Substitutions in a nanobody against a plasmid stabilization system protein

The target is a plasmid stabilization system protein from Cyanophyceae: MGTYSFSDAALADLETISVSLSEINPDLAIRFFEKVRDKCRQFAQFPNMGKNYSHIKTNLRGLIVENHIIFYFPRPDGIDIVRIINGYRDLESLNI

The starting nanobody, numbered sequentially rather than by an antibody scheme, is: EVQLVESGGGLVQAGGSLRLSCVASGIDFRFEVLAWYRQPPGNERDWVATILLRIPFYADSVKGRFTVSRDNAKNTLYLQMNSLEPEDTATYYCWDSDDKIWGQGTLVTVSS

Backbone model:
Amino acid sequence: MGTYSFSDAALADLETISVSLSEINPDLAIRFFEKVRDKCRQFAQFPNMGKNYSHIKTNLRGLIVENHIIFYFPRPDGIDIVRIINGYRDLESLNI
Amino acid sequence: EVQLVESGGGLVQAGGSLRLSCVASGIDFRFEVLAWYRQPPGNERDWVATILLRIPFYADSVKGRFTVSRDNAKNTLYLQMNSLEPEDTATYYCWDSDDKIWGQGTLVTVSS
């Protein structure tokens, strides 16, 4: 069974997004969080499924949930999530 | 295996306070959506509060009186209940929405 982890920065990203969504509708925040967790479980079993973002940082991959990109590094036994970024932003200016 | 164990229930006078605890095992506590429900005698379970990371949500009937919180170091979910009323009498359950697991419940009785 593959495992996943969140960096402190990724947790902070997730909290910021969840707060913003909860100000619109609490159910949106809950559903978004559940989708993120479900996708992370899925990709932990197949770490190389995500889109290749090596042009931003070596070995970086990403998966998409509701207009956000979850950036992660694959491991043989899972994934390490490093950032969760709105996909409409300039990705080349990101500090990962 | 996932287990949820509630405690802290008891008999309290109207206007009083109680703090309930739910100790979780077998889950990554930080990434769970956890909730409190209550079941008044002879009635269905009603939603009380949910915590998502550090963001609380409350049923209208408990807003301003109850506070949900979590202590990740202790894998414990809390419900601070203030200004208790007789209609708060119920068995209180901890719920893990992801694993769909209930605790065994803790009884709160509020006397007038």

All structures and outcomes here are computed predictions, not laboratory measurements.

In the first round, how does a binder with L to I at position 53 and R to G at position 54, both in CDR2, fare against the starting design? It is predicted to fare worse. Originally, L53 rests against the target's L14, E15 and F33, while R54 forms a salt bridge with that same E15. The variant cannot be placed reliably. Isoleucine's different branching or glycine's flexibility may disturb the loop, but neither is tested alone.

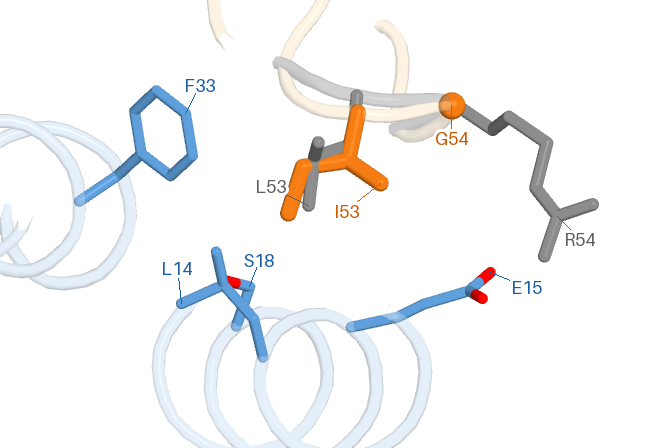
L to I at position 53 and R to G at position 54, with old side chains gray, new ones orange, and target L14, E15, S18 and F33 blue. Each close-up shows one of several predicted models, with close polar atoms joined by dashes; a bond that most other predictions lack is treated as absent in the text.

Does a binder with I to D at position 55 and F to N at position 57 at least match the best design so far? No, it is predicted to fall far short. In CDR2, I55 meets target V19, and F57 covers target S22, P26 and I30. The variant's placement is uncertain, but polar side chains probably suit this largely nonpolar surface poorly.

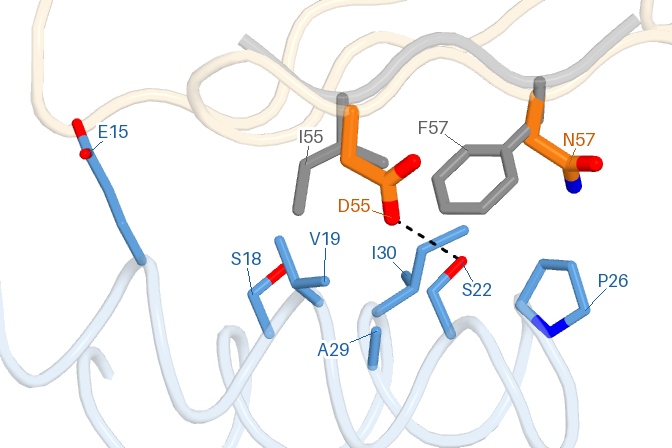
I to D at position 55 and F to N at position 57, near target V19, S22, P26 and I30.

What's the verdict on P to T at position 56? Neutral: predicted binding is about the same. Neither side chain at this CDR2 position keeps in touch with the target, which may explain the tolerance, although binder E32 loses its salt bridge to target R37. A tie is not carried forward.

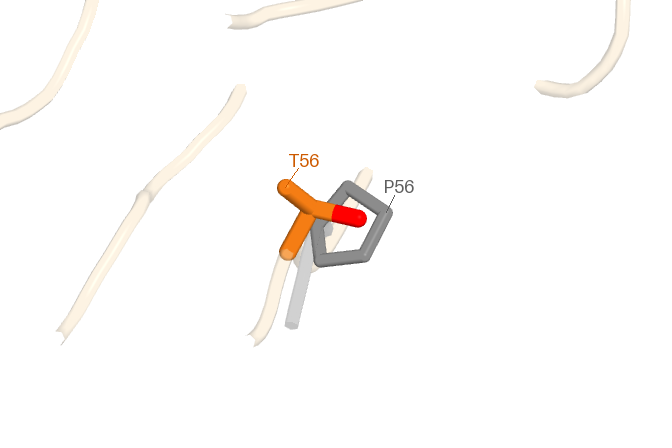
P to T at position 56, with no target residue close enough to be drawn.

If F to Y at position 57 goes into the binder, is the complex more or less stable? It is modelled as about equally stable. Tyrosine covers target S22, P26 and I30 just as phenylalanine does, suggesting that the ring does the work and the hydroxyl adds little.

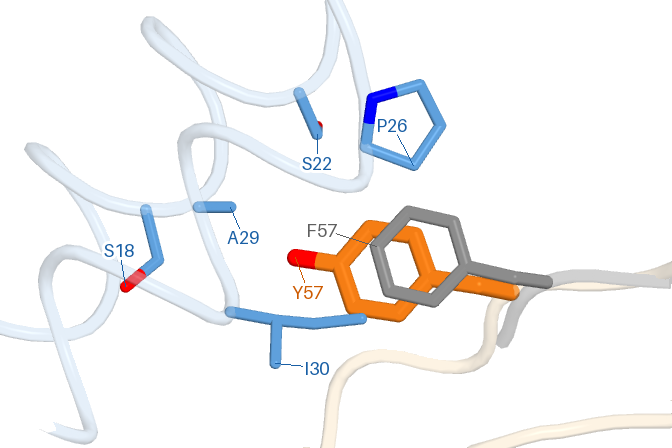
F to Y at position 57, beside target S22, P26 and I30.

Is R to E at position 54 predicted to improve on the best design so far? No, it is roughly equal. The salt bridge with target E15 gives way to a glancing contact. Since even reversing the charge is tolerated, that bridge seems to contribute little.

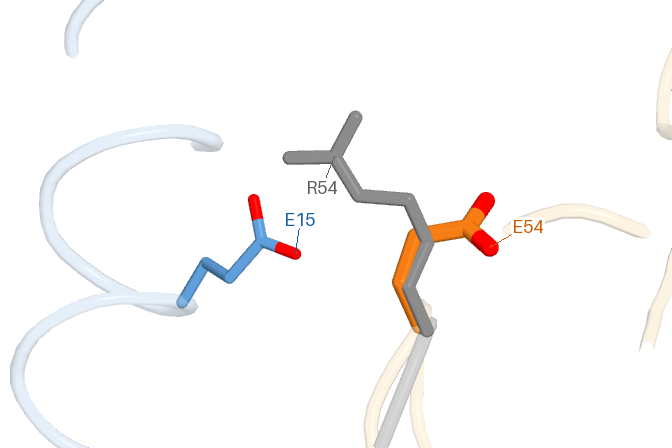
R to E at position 54, beside target E15.

How does the binder fare with L to K at position 53? It is predicted to fare worse. Leucine lies against target L14, E15 and F33, whereas the lysine variant has no dependable placement. Lysine could in principle pair with that glutamate, so the result suggests that nonpolar packing matters more here.

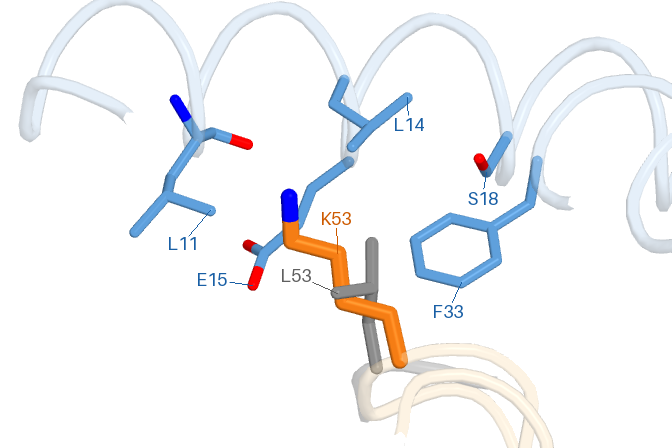
L to K at position 53, laid onto the earlier design's pose, near target L14, E15 and F33.

Does pairing F to I at position 31 with F to A at position 57 keep up with the best design so far? No, the prediction falls short. In CDR1, F31 leans on target F6 and makes a backbone hydrogen bond to target R37. The new contacts are uncertain. Alanine is probably too small to replace the ring over target P26 and I30, though either substitution could be responsible.

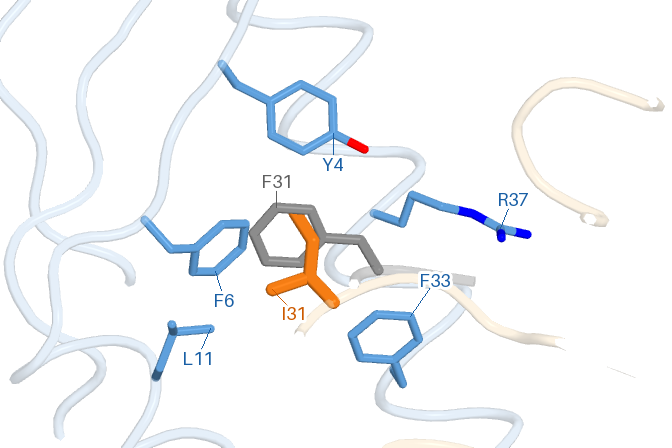
F to I at position 31, near target Y4, F6, L11 and R37.

What's the verdict on T to I at position 50 with L to H at position 53? Unfavourable, with weaker predicted binding. Beforehand, T50 in CDR2 touches target I30 and L53 sits against target L14, E15 and F33; afterwards, the binder's position is unclear. A more polar residue at 53 may be the trouble, as with lysine, but this round does not isolate it.

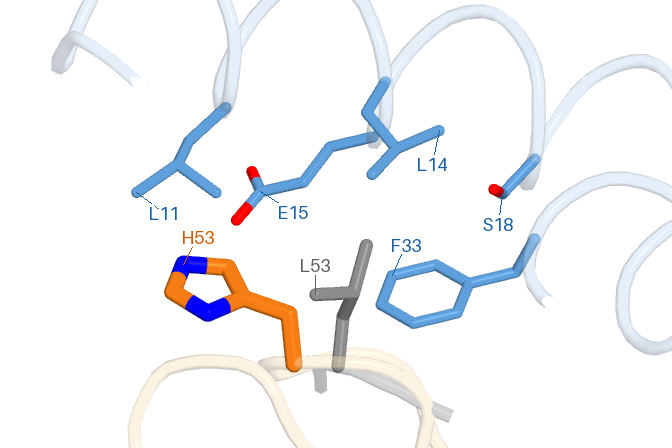
L to H at position 53, near target L14, E15 and F33.

Would F to D at position 31 make the complex more or less stable? It is predicted to be about equally stable. Aspartate leaves target F6 but keeps the backbone hydrogen bond to target R37. It also nestles against the target's Y4 and R37, hydrogen bonds to that Y4 and forms a salt bridge with target R41. Meanwhile, CDR2 contacts shift, and binder E32 and R54 lose their bridges to target R37 and E15. Gains and losses appear to cancel, and the starting design stays.

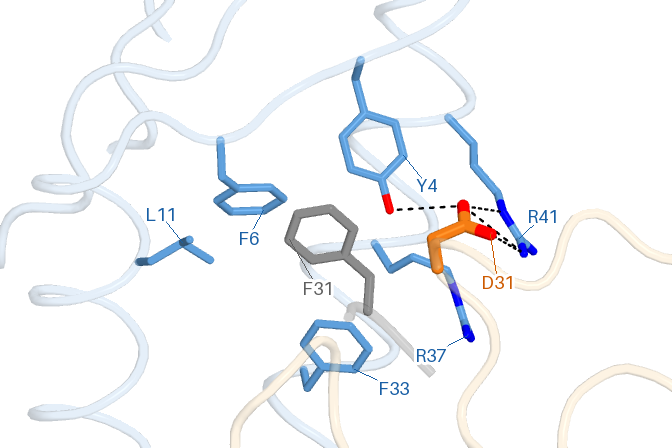
F to D at position 31, near target Y4, F6, R37 and R41.

Is F to L at position 31 with S to R at position 97 predicted to be an improvement? Yes, and both substitutions are carried forward. L31 preserves the contact with target F6 and the backbone bond to target R37. In CDR3, serine only grazes target E34, whereas the longer, positive arginine forms a salt bridge with it and reaches target I30. Those additions plausibly explain the gain, though leucine may share the credit.

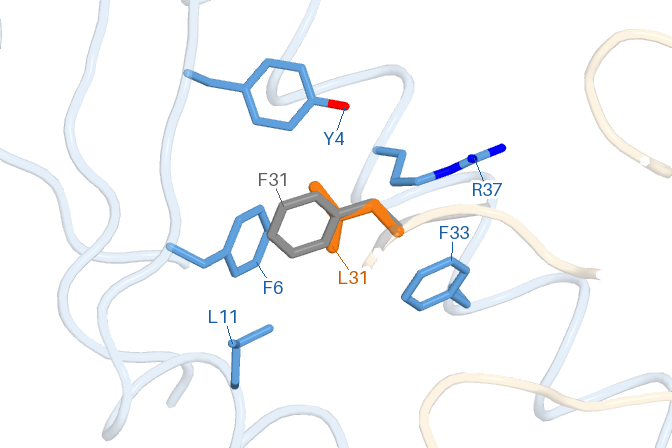
F to L at position 31, near target F6, L11 and R37.

How does L to R at position 53 with I to T at position 55 fare against the best design so far? It is predicted to fare far worse. L53 fits against target L14, E15 and F33, and I55 against target S18 and V19. The variant cannot be positioned with confidence, but making both side chains polar likely undermines their packing along this helix.

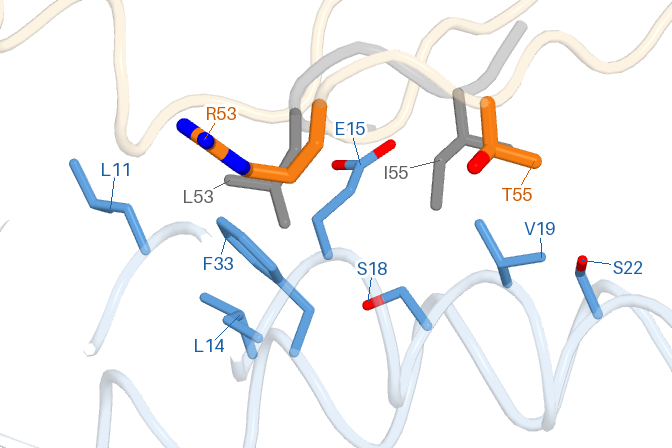
L to R at position 53 and I to T at position 55, near target L14, E15, S18, V19 and F33.

Is a binder with V to I at position 33 and L to F at position 53 at least as good as the best design so far? Yes, it is predicted to surpass it, and both substitutions stay. Binder I33, in CDR1, meets target F33 as valine does. F53 retains leucine's partners and adds target S18, while binder I55 gains target S22 and binder R54 loses its bridge to target E15. Larger nonpolar side chains may fill the interface better, though their separate effects are unknown.

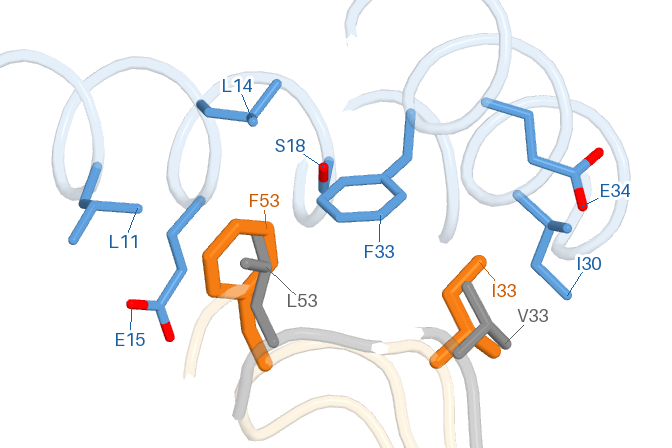
V to I at position 33 and L to F at position 53, near target L14, E15, S18, I30 and F33.

What's the verdict on I to V at position 55? Unfavourable: binding is predicted to weaken. Isoleucine spans target S18, V19 and S22, but the shorter valine reaches only V19. Binder L52 also loses target I30, and binder F53 trades target S18 for L11. The bridge from binder R54 to target E15 returns, apparently without making up for the lost packing.

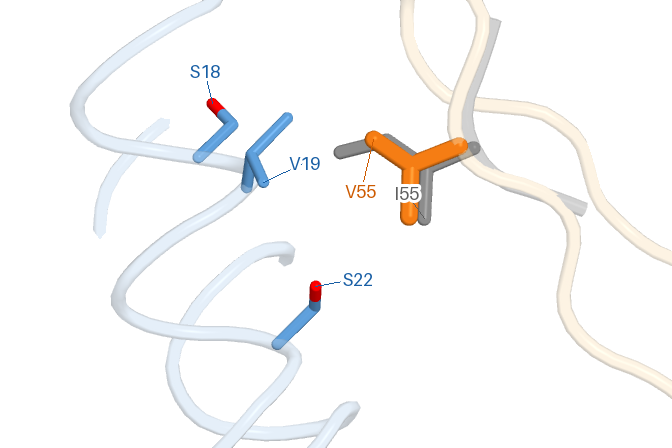
I to V at position 55, beside target S18, V19 and S22.

If D to R at position 98 goes in, is the complex more or less stable? It is predicted to be more stable, and the substitution is kept. In CDR3, aspartate forms a salt bridge with target R37 but sits near the negative target E34. Arginine still lies against R37, now positive beside positive, and binder I33 gains contact with target I30. Relief of repulsion from E34 may help, but the contacts do not fully explain the gain.

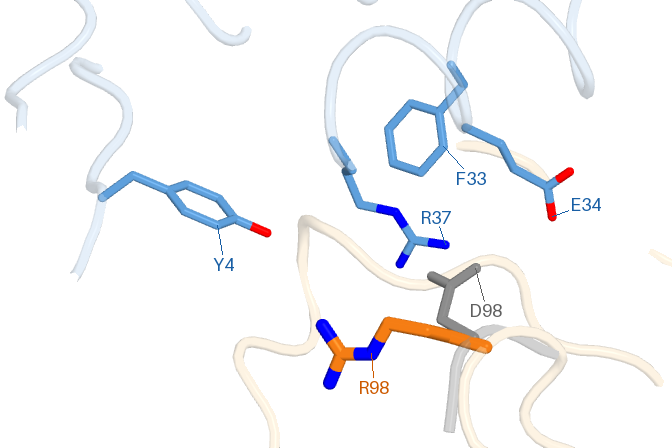
D to R at position 98, near target F33, E34 and R37.

Is R to L at position 30 with F to L at position 53 predicted to improve on the best design so far? No, it is a step backward. In CDR1, leucine keeps arginine's contact with target L11 but loses its salt bridge to target D8. The smaller L53 no longer reaches target S18, and binder L31 and F57 slip away from target L11 and I30, respectively. Either substitution could account for the decline.

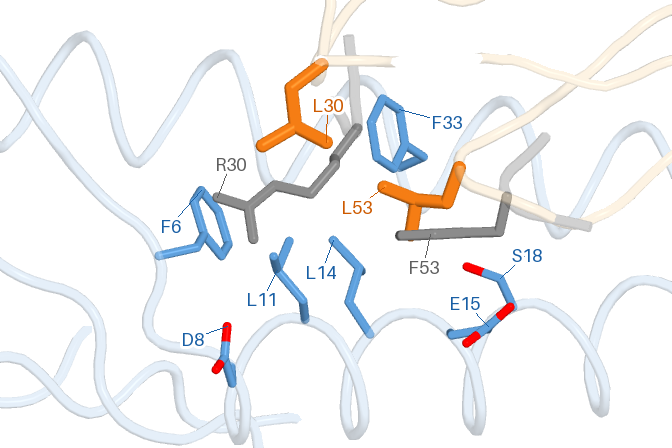
R to L at position 30 and F to L at position 53, near target D8, L11, L14, S18 and F33.

How does the binder fare with R to K at position 30 and L to F at position 31? It is predicted to fare far worse. Lysine keeps the positive charge, yet loses the bridge to target D8 and only brushes target L11. F31 has the same partners as leucine, and binder R98 ends up near the positive target R41. The contacts point to a need for arginine's reach, although phenylalanine's bulk may also matter.

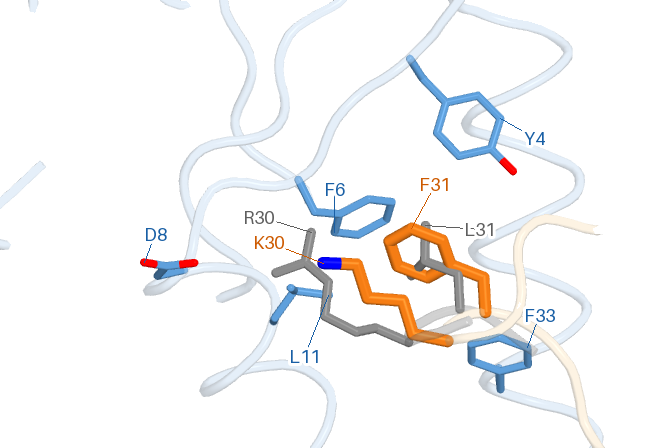
R to K at position 30 and L to F at position 31, near target F6, D8 and L11.

Does F to Y at position 53 with R to S at position 54 match the best design so far? No, it is predicted to fall far short. Serine hydrogen bonds to target E15, which arginine only skims, but tyrosine loses target S18. Binder L31 also loses target L11, and binder E32 its bridge to target R37. A hydroxyl may be unwelcome near target L14 and F33, though the two substitutions are not separated.

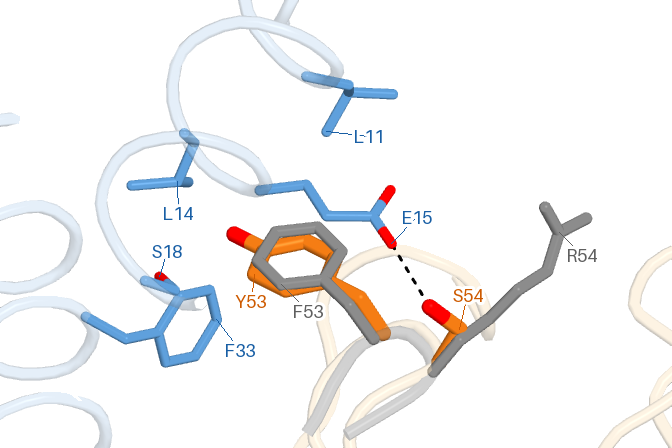
F to Y at position 53 and R to S at position 54, near target L14, E15, S18 and F33.

Which design is best overall? It carries F to L at position 31, V to I at position 33, L to F at position 53, S to R at position 97 and D to R at position 98. It is predicted to be far better than the start, with a confidently modelled interface.

Its sequence is: EVQLVESGGGLVQAGGSLRLSCVASGIDFRLEILAWYRQPPGNERDWVATILFRIPFYADSVKGRFTVSRDNAKNTLYLQMNSLEPEDTATYYCWDRRDKIWGQGTLVTVSS

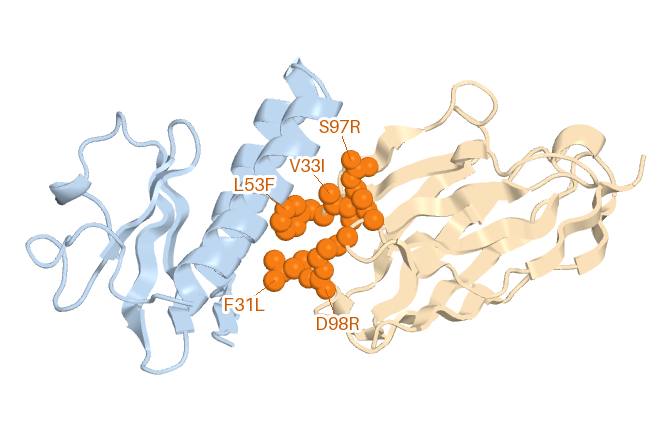
The final complex, with the target pale blue, the binder pale orange and side chains that differ from the start as orange spheres.

What does this target want from a binder? The predictions favor nonpolar side chains large enough to cover its helices. Binder I33 and L52 meet target I30 and F33; binder F53 lies against target L14, E15, S18 and F33; binder I55 spans target S18, V19 and S22; and a ring at position 57, either F or Y, covers target P26 and I30.

Around that core, they favor binder L31 against target F6 and L11, with salt bridges from binder R30, E32 and R97 to target D8, R37 and E34, respectively. Arginine is preferred to aspartate at position 98, while position 54 tolerates glutamate and position 56 threonine.

They disfavor lysine at binder position 53 and the shorter valine at 55. On the less direct evidence of paired substitutions, they also advise against other polar residues at 53 or 55, removing the ring at 57, and replacing the arginine at 30.